# Shaping a nanobody against a bacterial nitroreductase domain protein

An arginine stood out at this site: set in a loop of the target, a bacterial nitroreductase domain-containing protein, it met several residues of the starting nanobody's CDR3. Nearby lay a glycine-rich stretch offering backbone hydrogen bonds, and a pair of aspartates facing CDR1.

Target sequence: MARSKEADVARLYHLQSSHVRSRPLEPPFDADLQPIRFRTYVGSTRTPLPGRDFAIDAPLGAVLEQRRSHREFALRPMPIETLGRLLHASYGVRGTRNVEGVWSCDRPAPSAGARYPLEIYVATQAVEGVPDGLHHYDPRAHELELRREGLAHATLVDLTLGQDMILNSNVVVVITAVPFRTMWKYGQRGYRFLWLDAGHVGQNLYLVATAMGLGPVGIGGFYDEELKAFLALPAEEDTMYVVCIGQPAPAEGRKGP

Starting nanobody: QVKLQESGGGLVQPGESLTLSCAVSVRILRYYALGWYRQAPGKQREMVASISMNGDTKYLDSVKGRFTVSRDNTKNTVKLQMNSLKPEDTAIYYCNAELLFTEGNADYWGQGTQVTVSS

The two are predicted to dock like this:
């Protein structure tokens, strides 16, 4: 079948977002137009998380050697402390800084201009002390905000183009972005930075999960607008990436790299 | 847990036909690319036929016109119709399913079914 003209969109974006010496750099928008830096859902049921003060004591070299995508899970209860450690170490708030009157948060992933455009949602199954359902992670309070009660995992299989491993996982992490958090400063080039940020957090999730004996797998295909609707995201917030985390099954199976 | 189970192999005479079937234990088969591979003793595994998510097919040159791959997304099966079988078609035949848009290699394989074409 002949390729549609939509296949040219990636090339056009690459060229138009590239810096060239003959064009002025895109200036920032007015800083007063910046979106809210942290999403909150007023009135939601909140679940405090432990695990902020737990050390991740695995040797880095071993974790890097062991890191793999896992697609075979045995569903068992997961301690709430494990979820808390996972989220804090991957994209929590470690502290705040005031540099020349500008407040910023310190987080465990690099982000262009310290913009931190991402938001974290988790669908949970059999996490002790956490209702099965969809939650938003509030990194400042280290709490979950309930978004949808009831097991979401079967719906997420459908929305992620048939990723059946989700059915036996404890946690499906959906990474979203509010693009203008970054793009007010960097214009069109800033769209590239959203995906780099998501990749950094995705790798943190892989490494932290591996260090704790869990099995992660990244999922890059999903029905973007349907997933956004399922998460009830505001209009300015878009889905970026999904990481599914479960407990590796002891039974044999073929494993990917 | 994705499992693939082949059936329909056996011993046949040259010129006869066989239908291989593979049951694929997934929630939604249409997201998988499917295929049949074979491996004769002492040889490398080779692709025999594939069928994409959109129904596009490809065949090994030596089986074109004799073999037909098909999929049934409602019954979760993929089939290989093998006509005009030759002794060179003797091999273990494997069903394969590939899931896209996940990190790493998401290829799933059956245990294989023996096809023997007597000489």
């Amino acid at each position: 079948m002949a390729r549609s003209k939509e296949a040219d969109v990636a090339r056009l974006y690459h060229l138009q977002s590239s810096h060239v010496r003959s064009r002025p750099l895109e200036p920032p928008f007015d800083a007063d137009l910046q979106p809210i830096r942290f999403r909150t859902y007023v009135g939601s049921t909140r679940t405090p998380l432990p695990g902020r003060d737990f050390a991740i004591d695995a040797p880095l070299g071993a974790v890097l050697e062991q890191r793999r995508s896992h697609r075979e899970f045995a569903l068992r209860p997961m301690p709430i402390e494990t979820l808390g450690r996972l989220l804090h170490a991957s994209y929590g708030v470690r502290g705040t800084r005031n540099v020349e009157g500008v407040w910023s948060c310190d987080r465990p992933a690099p982000s262009a201009g310290a913009r931190y455009p991402l938001e974290i949602y988790v669908a949970t199954q059999a996490v002790e002390g956490v209702p099965d359902g969809l939650h938003h992670y509030d990194p400042r309070a280290h709490e979950l905000e309930l978004r949808r009660e009831g097991l979401a995992h079967a719906t997420l299989v459908d929305l992620t183009l048939g990723q059946d491993m989700i059915l036996n996982s404890n946690v499906v992490v959906v990474i979203t972005a509010v693009p203008f958090r970054t793009m007010w400063k960097y214009g069109q080039r800033g769209y590239r930075f959203l995906w780099l940020d998501a990749g950094h957090v995705g790798q943190n999730l892989y490494l932290v999960a591996t260090a704790m004996g869990l099995g992660p797998v990244g999922i890059g295909g999903f029905y973007d607008e349907e997933l956004k609707a399922f998460l009830a995201l505001p209009a300015e917030e878009d889905t970026m990436y999904v990481v599914c985390i479960g407990q590796p099954a002891p039974a044999e199976g073929r494993k990917g790299p | 847990q994705v499992k693939l189970q082949e059936s329909g192999g056996g011993l046949v005479q040259p010129g006869e036909s066989l239908t291989l079937s593979c049951a694929v234990s997934v929630r939604i088969l249409r997201y998988y690319a499917l295929g049949w591979y074979r491996q004769a003793p002492g040889k490398q595994r080779e692709m025999v036929a594939s069928i994409s998510m959109n129904g596009d097919t490809k065949y090994l040159d030596s089986v074109k016109g004799r073999f037909t791959v098909s999929r049934d997304n409602t019954k979760n099966t993929v089939k290989l119709q093998m006509n005009s079988l030759k002794p060179e078609d003797t091999a273990i035949y494997y069903c394969n399913a590939e899931l896209l848009f996940t990190e790493g290699n998401a290829d799933y394989w059956g245990q294989g079914t023996q096809v023997t074409v007597s000489s």

That arginine was the target's Arg71. Numbering runs sequentially along each chain and follows no antibody scheme. Every structure and every effect on binding described here came from computation, not experiment. Each mutant was built on, and compared with, the best design up to that point, called the working design.

## 1. p.Arg27Lys + p.Tyr31Ala

With p.Arg27Lys + p.Tyr31Ala, both in CDR1, binding dropped in the model. The binder's Arg27 had rested on the target's Val157 and formed a salt bridge with Asp158. Lysine gave up both and lay against Asp164 and Leu167, keeping the backbone hydrogen bond to Asp164.

The binder's Tyr31 had covered the target's Leu161, Gly162 and Tyr223, hydrogen-bonding to the last, whereas alanine reached only Gly162. The binder's Tyr32 and Thr102 also lost hydrogen bonds. Either swap could have caused the decline, and neither was kept.

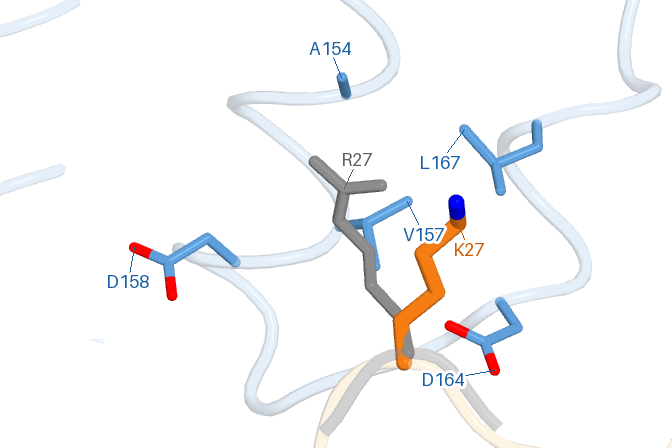
The p.Arg27Lys swap near the target's Val157, Asp158, Asp164 and Leu167, with the old side chain gray, the new one orange and target residues blue. Throughout, dashed lines are the polar contacts of just the one model drawn; the text follows the consensus of the predictions, so the two can differ.

## 2. p.Tyr32Ala

The takeaway for p.Tyr32Ala was that predicted binding deteriorated sharply. In CDR1, Tyr32 had hydrogen-bonded to the target's Asp164, which alanine's methyl group cannot do. The mutant could not be placed reliably on the target, so the importance of that bond, as opposed to the ring's bulk, remained an inference. Tyrosine stayed.

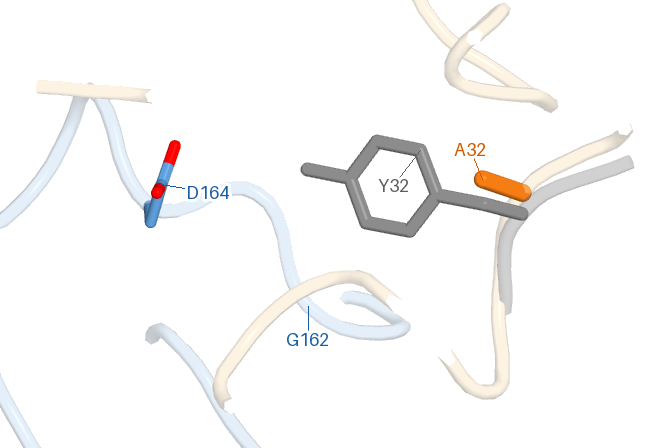
The p.Tyr32Ala swap beside the target's Gly162 and Asp164.

## 3. p.Ala106Glu

For p.Ala106Glu, computed affinity fell far below that of the working design. This CDR3 alanine had sat against the target's Arg71. A glutamate might seem a natural partner for arginine, but no trustworthy complex emerged. The spot may have been too tight for a long, charged side chain, and alanine was retained.

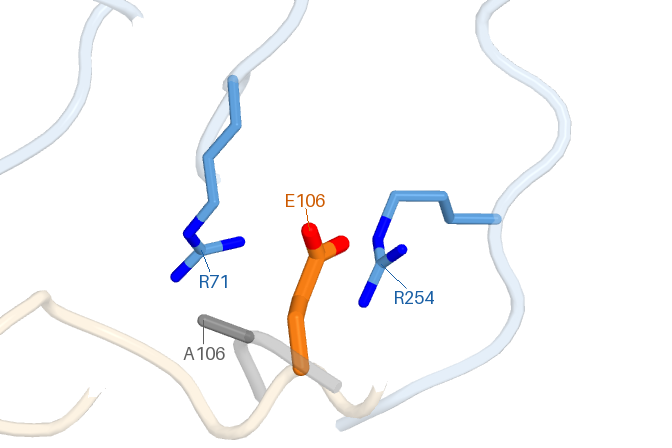
The p.Ala106Glu swap with the target's Arg71 and Arg254.

## 4. p.Arg27Lys + p.Glu103His

When p.Arg27Lys + p.Glu103His was made, predicted binding went down. In CDR3, His103 reproduced what glutamate had done: backbone hydrogen bonds with the target's Ser69, Arg71 and Gly218, packing against Gly218 and Tyr241, and a hydrogen bond to Tyr241.

The binder's Lys27 again failed to bridge to the target's Asp158. Arginine's longer reach may have mattered, although the pairing left the blame unassigned. Both swaps were dropped.

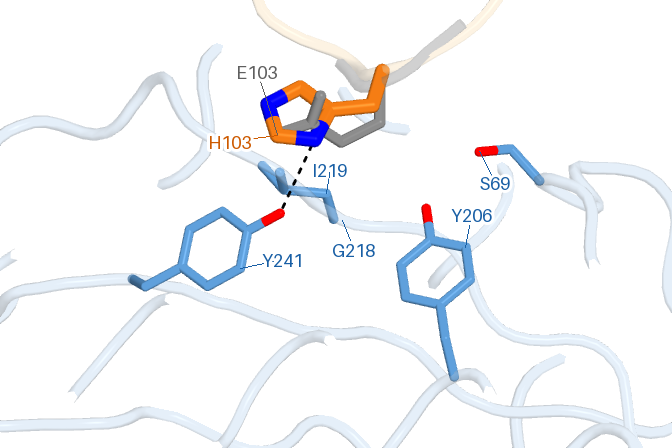
The p.Glu103His swap among the target's Ser69, Gly218 and Tyr241.

## 5. p.Tyr31Ala

Tried alone, p.Tyr31Ala lowered modelled binding. Alanine only grazed the target's Leu161 and Gly162 and no longer reached Tyr223. The rest of CDR1 adjusted: Ile28 met the target's Gly162, Arg30 took over the Asp158 salt bridge from Arg27, and Tyr32 lost its bond to Asp164.

This swap was thus enough by itself to cause a decline, probably because the tyrosine both covered target surface and steadied its neighbours. It was not adopted.

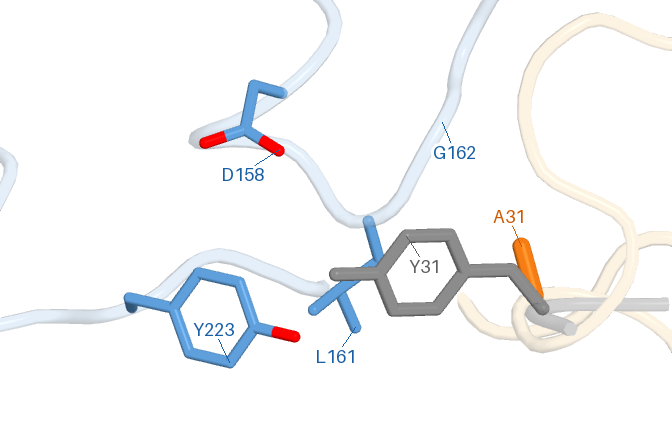
The p.Tyr31Ala swap facing the target's Leu161, Gly162 and Tyr223.

## 6. p.Leu99Ile

The result for p.Leu99Ile was an improvement in predicted binding. Leucine at this CDR3 position had leaned on the target's Gln163, and isoleucine contacted Gly162 as well. Elsewhere, the binder's Val2 and Val26 settled against the target's Asp164, and Arg27 reached Ala154.

Isoleucine is the same size as leucine but branches nearer the backbone, which may have fitted this target loop more closely. Ile99 entered the working design.

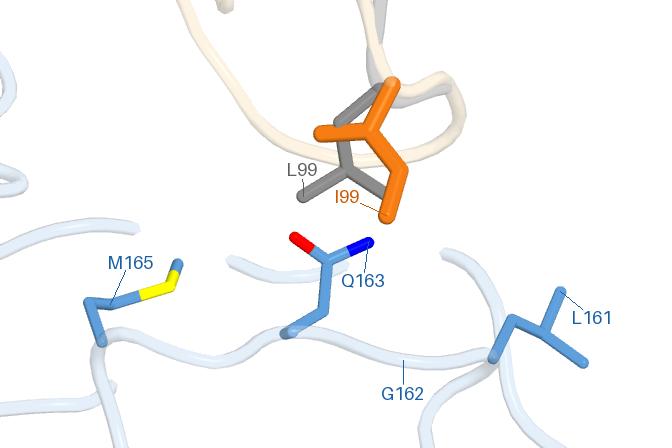
The p.Leu99Ile swap next to the target's Gly162 and Gln163.

## 7. p.Gly104Glu

Computed affinity for p.Gly104Glu rose above that of the working design. The CDR3 glycine had hardly met the target's Ser69 and Arg71. Glutamate formed a salt bridge with Arg67 and hydrogen-bonded to both the backbone and side chain of Ser69.

The binder's Asn105 lost its backbone bond to the target's Arg71, but placing a carboxylate at this arginine-rich loop apparently more than paid for it. Glu104 was carried forward.

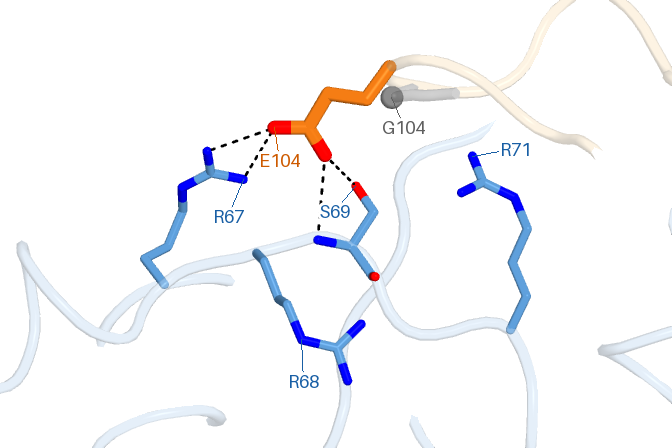
The p.Gly104Glu swap at the target's Arg67, Arg68, Ser69 and Arg71.

## 8. p.Thr102Tyr

Making p.Thr102Tyr sent predicted binding steeply down. In the working design, this CDR3 threonine hydrogen-bonded to the target's Arg71 and the backbone of Gly218 while resting on Gln163. The mutant had no dependable bound arrangement. An aromatic ring probably could not fit where a short hydroxyl side chain had been tucked, so threonine remained.

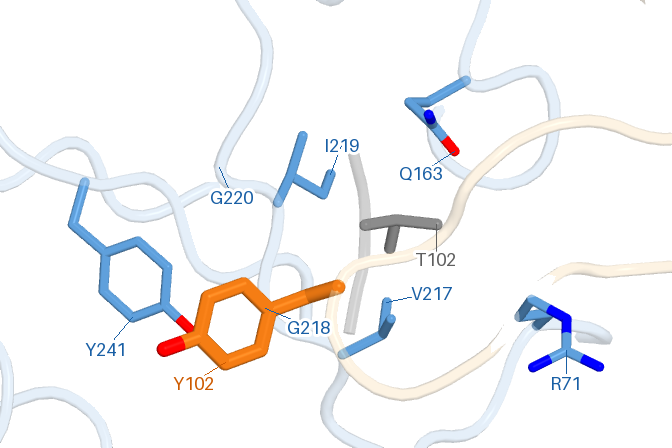
The p.Thr102Tyr swap amid the target's Arg71, Gln163 and Gly218.

## 9. p.Arg27Thr + p.Phe101Tyr

With p.Arg27Thr + p.Phe101Tyr, binding held about steady in the model. In CDR3, Tyr101 behaved like phenylalanine, lying against the target's Leu161 and Gly221 and pairing its backbone with Gly220 and Gly221.

The binder's Arg27 had no salt bridge in the working design at this stage. Threonine kept its contact with the target's Val157 and its backbone bond to Asp164, lost Ala154, and added a hydrogen bond to Asp164, while the binder's Val26 left that aspartate. Both swaps seemed tolerated, though opposing effects could have cancelled. Neither was taken up.

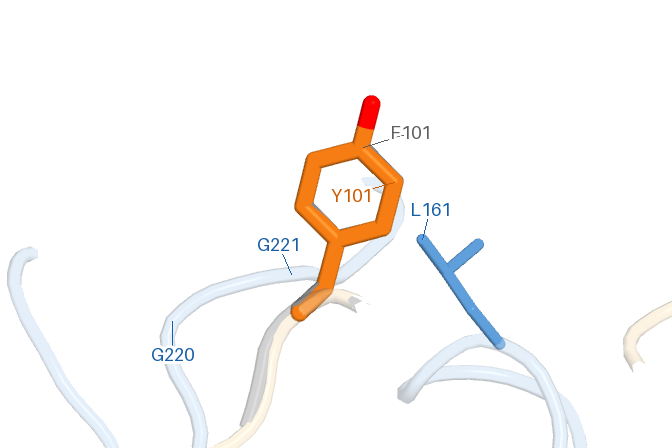
The p.Phe101Tyr swap against the target's Leu161, Gly220 and Gly221.

## 10. p.Ile99Tyr

The upshot of p.Ile99Tyr was a severe deterioration in predicted binding. Isoleucine had fitted against the target's Gly162 and Gln163, but the tyrosine mutant yielded no credible complex. With leucine workable and isoleucine preferred, the likely explanation was a space suited to a medium aliphatic side chain and too small for a ring. Ile99 stayed.

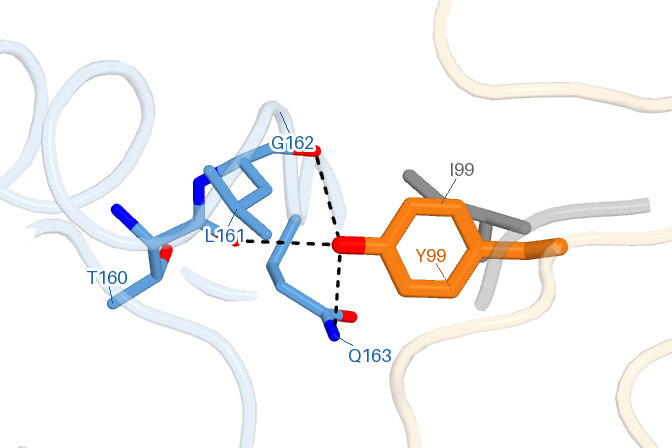
The p.Ile99Tyr swap alongside the target's Leu161, Gly162 and Gln163.

## 11. p.Phe101Asp

For p.Phe101Asp, computed affinity declined greatly from the working design. The contacts explained little: aspartate still touched the target's Leu161 and Gly221 and kept the backbone bonds to Gly220 and Gly221. The binder's Ile28 left the target's Asp158, and Asn105 regained its bond to Arg71.

Plausibly, a small, charged group was costly to shield from water beside a leucine, where an aromatic ring had been comfortable. The swap was discarded.

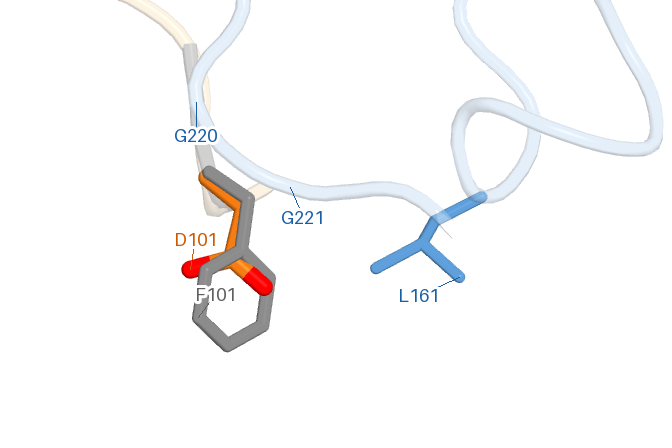
The p.Phe101Asp swap by the target's Leu161, Gly220 and Gly221.

## 12. p.Ile28Thr + p.Glu103Phe

When p.Ile28Thr + p.Glu103Phe was made, predicted binding went up. In CDR1, Thr28 only brushed the target's Asp158, on which isoleucine had rested. In CDR3, Phe103 gave up glutamate's hydrogen bond to the target's Tyr241 but still packed against that residue and Gly218. Its backbone bonded to Ser69 as well as Arg71 and Gly218.

The binder's Glu104 and Asn105 gained backbone bonds to the target's Arg71, while Gln1 lost its bond to Phe73 and Thr102 its contact with Gln163. A ring may have suited the surface at Tyr241 better than a charge, or threonine may have sat more easily near an aspartate. Neither swap was tested alone, and both joined the working design.

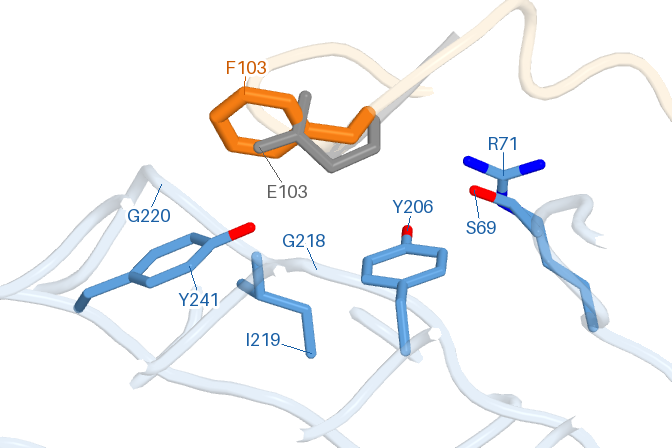
The p.Glu103Phe swap with the target's Ser69, Arg71, Gly218 and Tyr241.

## 13. p.Phe101Pro

Trying p.Phe101Pro produced a large drop in modelled binding. Proline kept the backbone bond with the target's Gly220 but lost the one with Gly221, along with the packing against Leu161 and Gly221. Lacking both an amide hydrogen and an aromatic ring, it probably failed on backbone pairing and surface coverage together.

Contacts shifted elsewhere too, with the binder's Val2 and Val26 leaving the target's Asp164. Phenylalanine was retained.

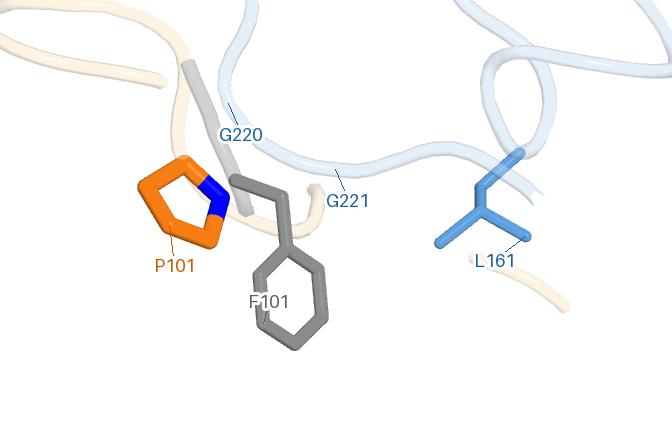
The p.Phe101Pro swap opposite the target's Leu161, Gly220 and Gly221.

## 14. p.Thr102Ser

The takeaway for p.Thr102Ser was that predicted binding held roughly steady. Serine kept the hydrogen bond to the target's Arg71 and exchanged the one to Gly218 for one to Gln163, while the binder's Ile99 lost touch with Gln163. Set beside the tyrosine mutant, this suggested that a small hydroxyl side chain mattered more than threonine's methyl group. The working design kept Thr102.

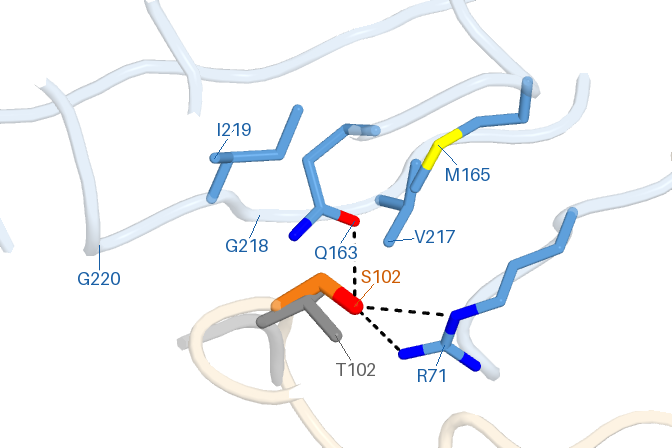
The p.Thr102Ser swap near the target's Arg71, Gln163 and Gly218.

## 15. p.Asn105Asp

Computed affinity for p.Asn105Asp showed no real departure from the working design. This CDR3 residue bonded to the target's Arg71 through its backbone, before and after the swap. The added charge found no partner, which probably explained the indifference. Asparagine stayed.

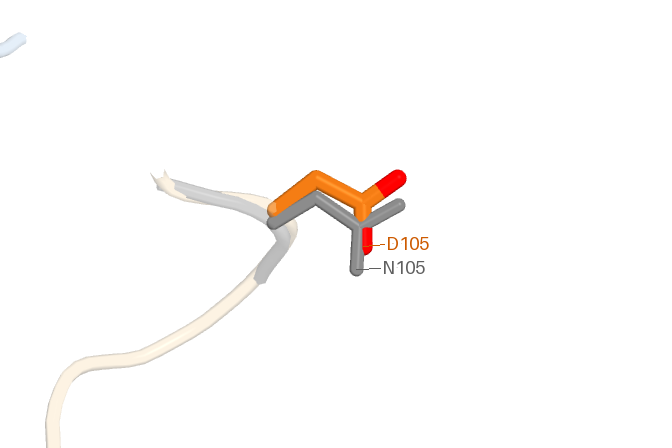
The p.Asn105Asp swap, with no target residue close enough to be drawn.

## 16. p.Tyr31Ile + p.Tyr32Thr

Making p.Tyr31Ile + p.Tyr32Thr took predicted binding far down. The binder's Tyr31 had spanned the target's Leu161, Gly162 and Tyr223, and Tyr32 had hydrogen-bonded to Asp164 and the backbone of Gly162. With both replaced, the binding mode was too uncertain to read.

The shorter, branched side chains probably could not reach those partners. The outcome echoed p.Tyr32Ala, but the share of each swap was unknown, and both were rejected.

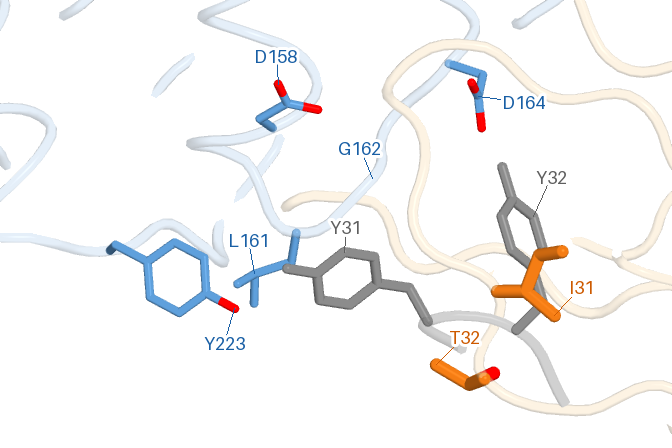
The p.Tyr31Ile + p.Tyr32Thr mutant laid onto the earlier design's pose, with the target's Leu161, Gly162, Asp164 and Tyr223.

## 17. p.Tyr31Leu

With p.Tyr31Leu, binding fell in the model. Leucine still lay against the target's Leu161 and Gly162 and added Gln163, but lost all contact with Tyr223. The binder's Thr102 gained the target's Val217, while Val2 and Val26 left Asp164 and Arg27 lost the Asp158 salt bridge it had by then recovered.

Since alanine had also fallen short, hydrophobic contact alone seemed unable to replace a tyrosine that reached the target's Tyr223. Tyr31 was kept.

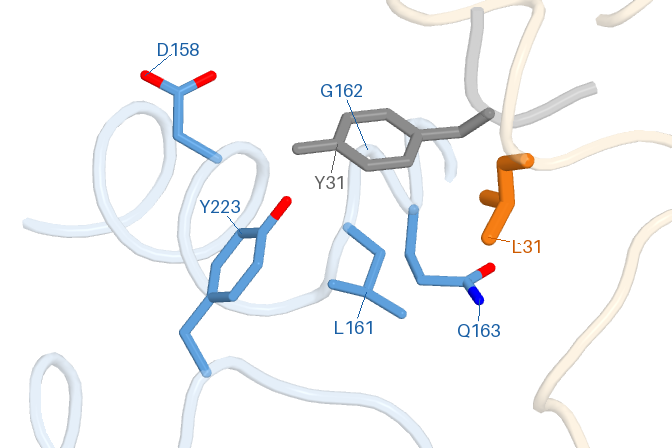
The p.Tyr31Leu swap beside the target's Leu161, Gly162, Gln163 and Tyr223.

## The final design

The best design was the one from mutant 12, carrying p.Ile28Thr + p.Leu99Ile + p.Glu103Phe + p.Gly104Glu. It was predicted to bind far better than the starting nanobody, with a confidently modelled interface.

Final nanobody: QVKLQESGGGLVQPGESLTLSCAVSVRTLRYYALGWYRQAPGKQREMVASISMNGDTKYLDSVKGRFTVSRDNTKNTVKLQMNSLKPEDTAIYYCNAEILFTFENADYWGQGTQVTVSS

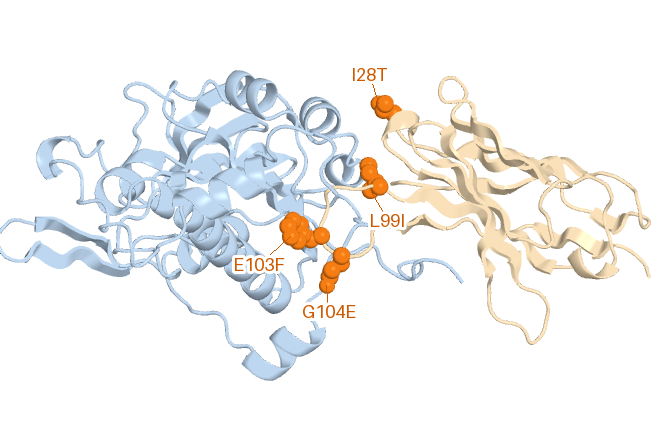
The whole final complex, with the target pale blue, the binder pale orange and the side chains that differ from the start as orange spheres.

## What the predictions favored

CDR3 carried much of the interface, its backbone bonding to the target's Ser69, Arg71, Gln163, Gly218, Gly220 and Gly221. Along that loop, the predictions favored isoleucine at binder position 99, an aromatic ring at 101 against the target's Leu161, and a small hydroxyl side chain at 102. They favored glutamate at 104, facing the target's Arg67 and Ser69, and alanine at 106. Phenylalanine at 103 was supported only together with threonine at 28, and position 105 accepted asparagine or aspartate.

In CDR1, they favored tyrosines at 31 and 32, reaching the target's Tyr223 and Asp164 respectively. Arginine at binder position 27 was a reasonable default, although it was never swapped alone and threonine appeared tolerable.

The swaps to avoid were tyrosine at 99 or 102, aspartate or proline at 101, glutamate at 106, and smaller replacements for either CDR1 tyrosine. An added negative charge was favored where it could reach the target's Arg67, but simply being near an arginine was not enough.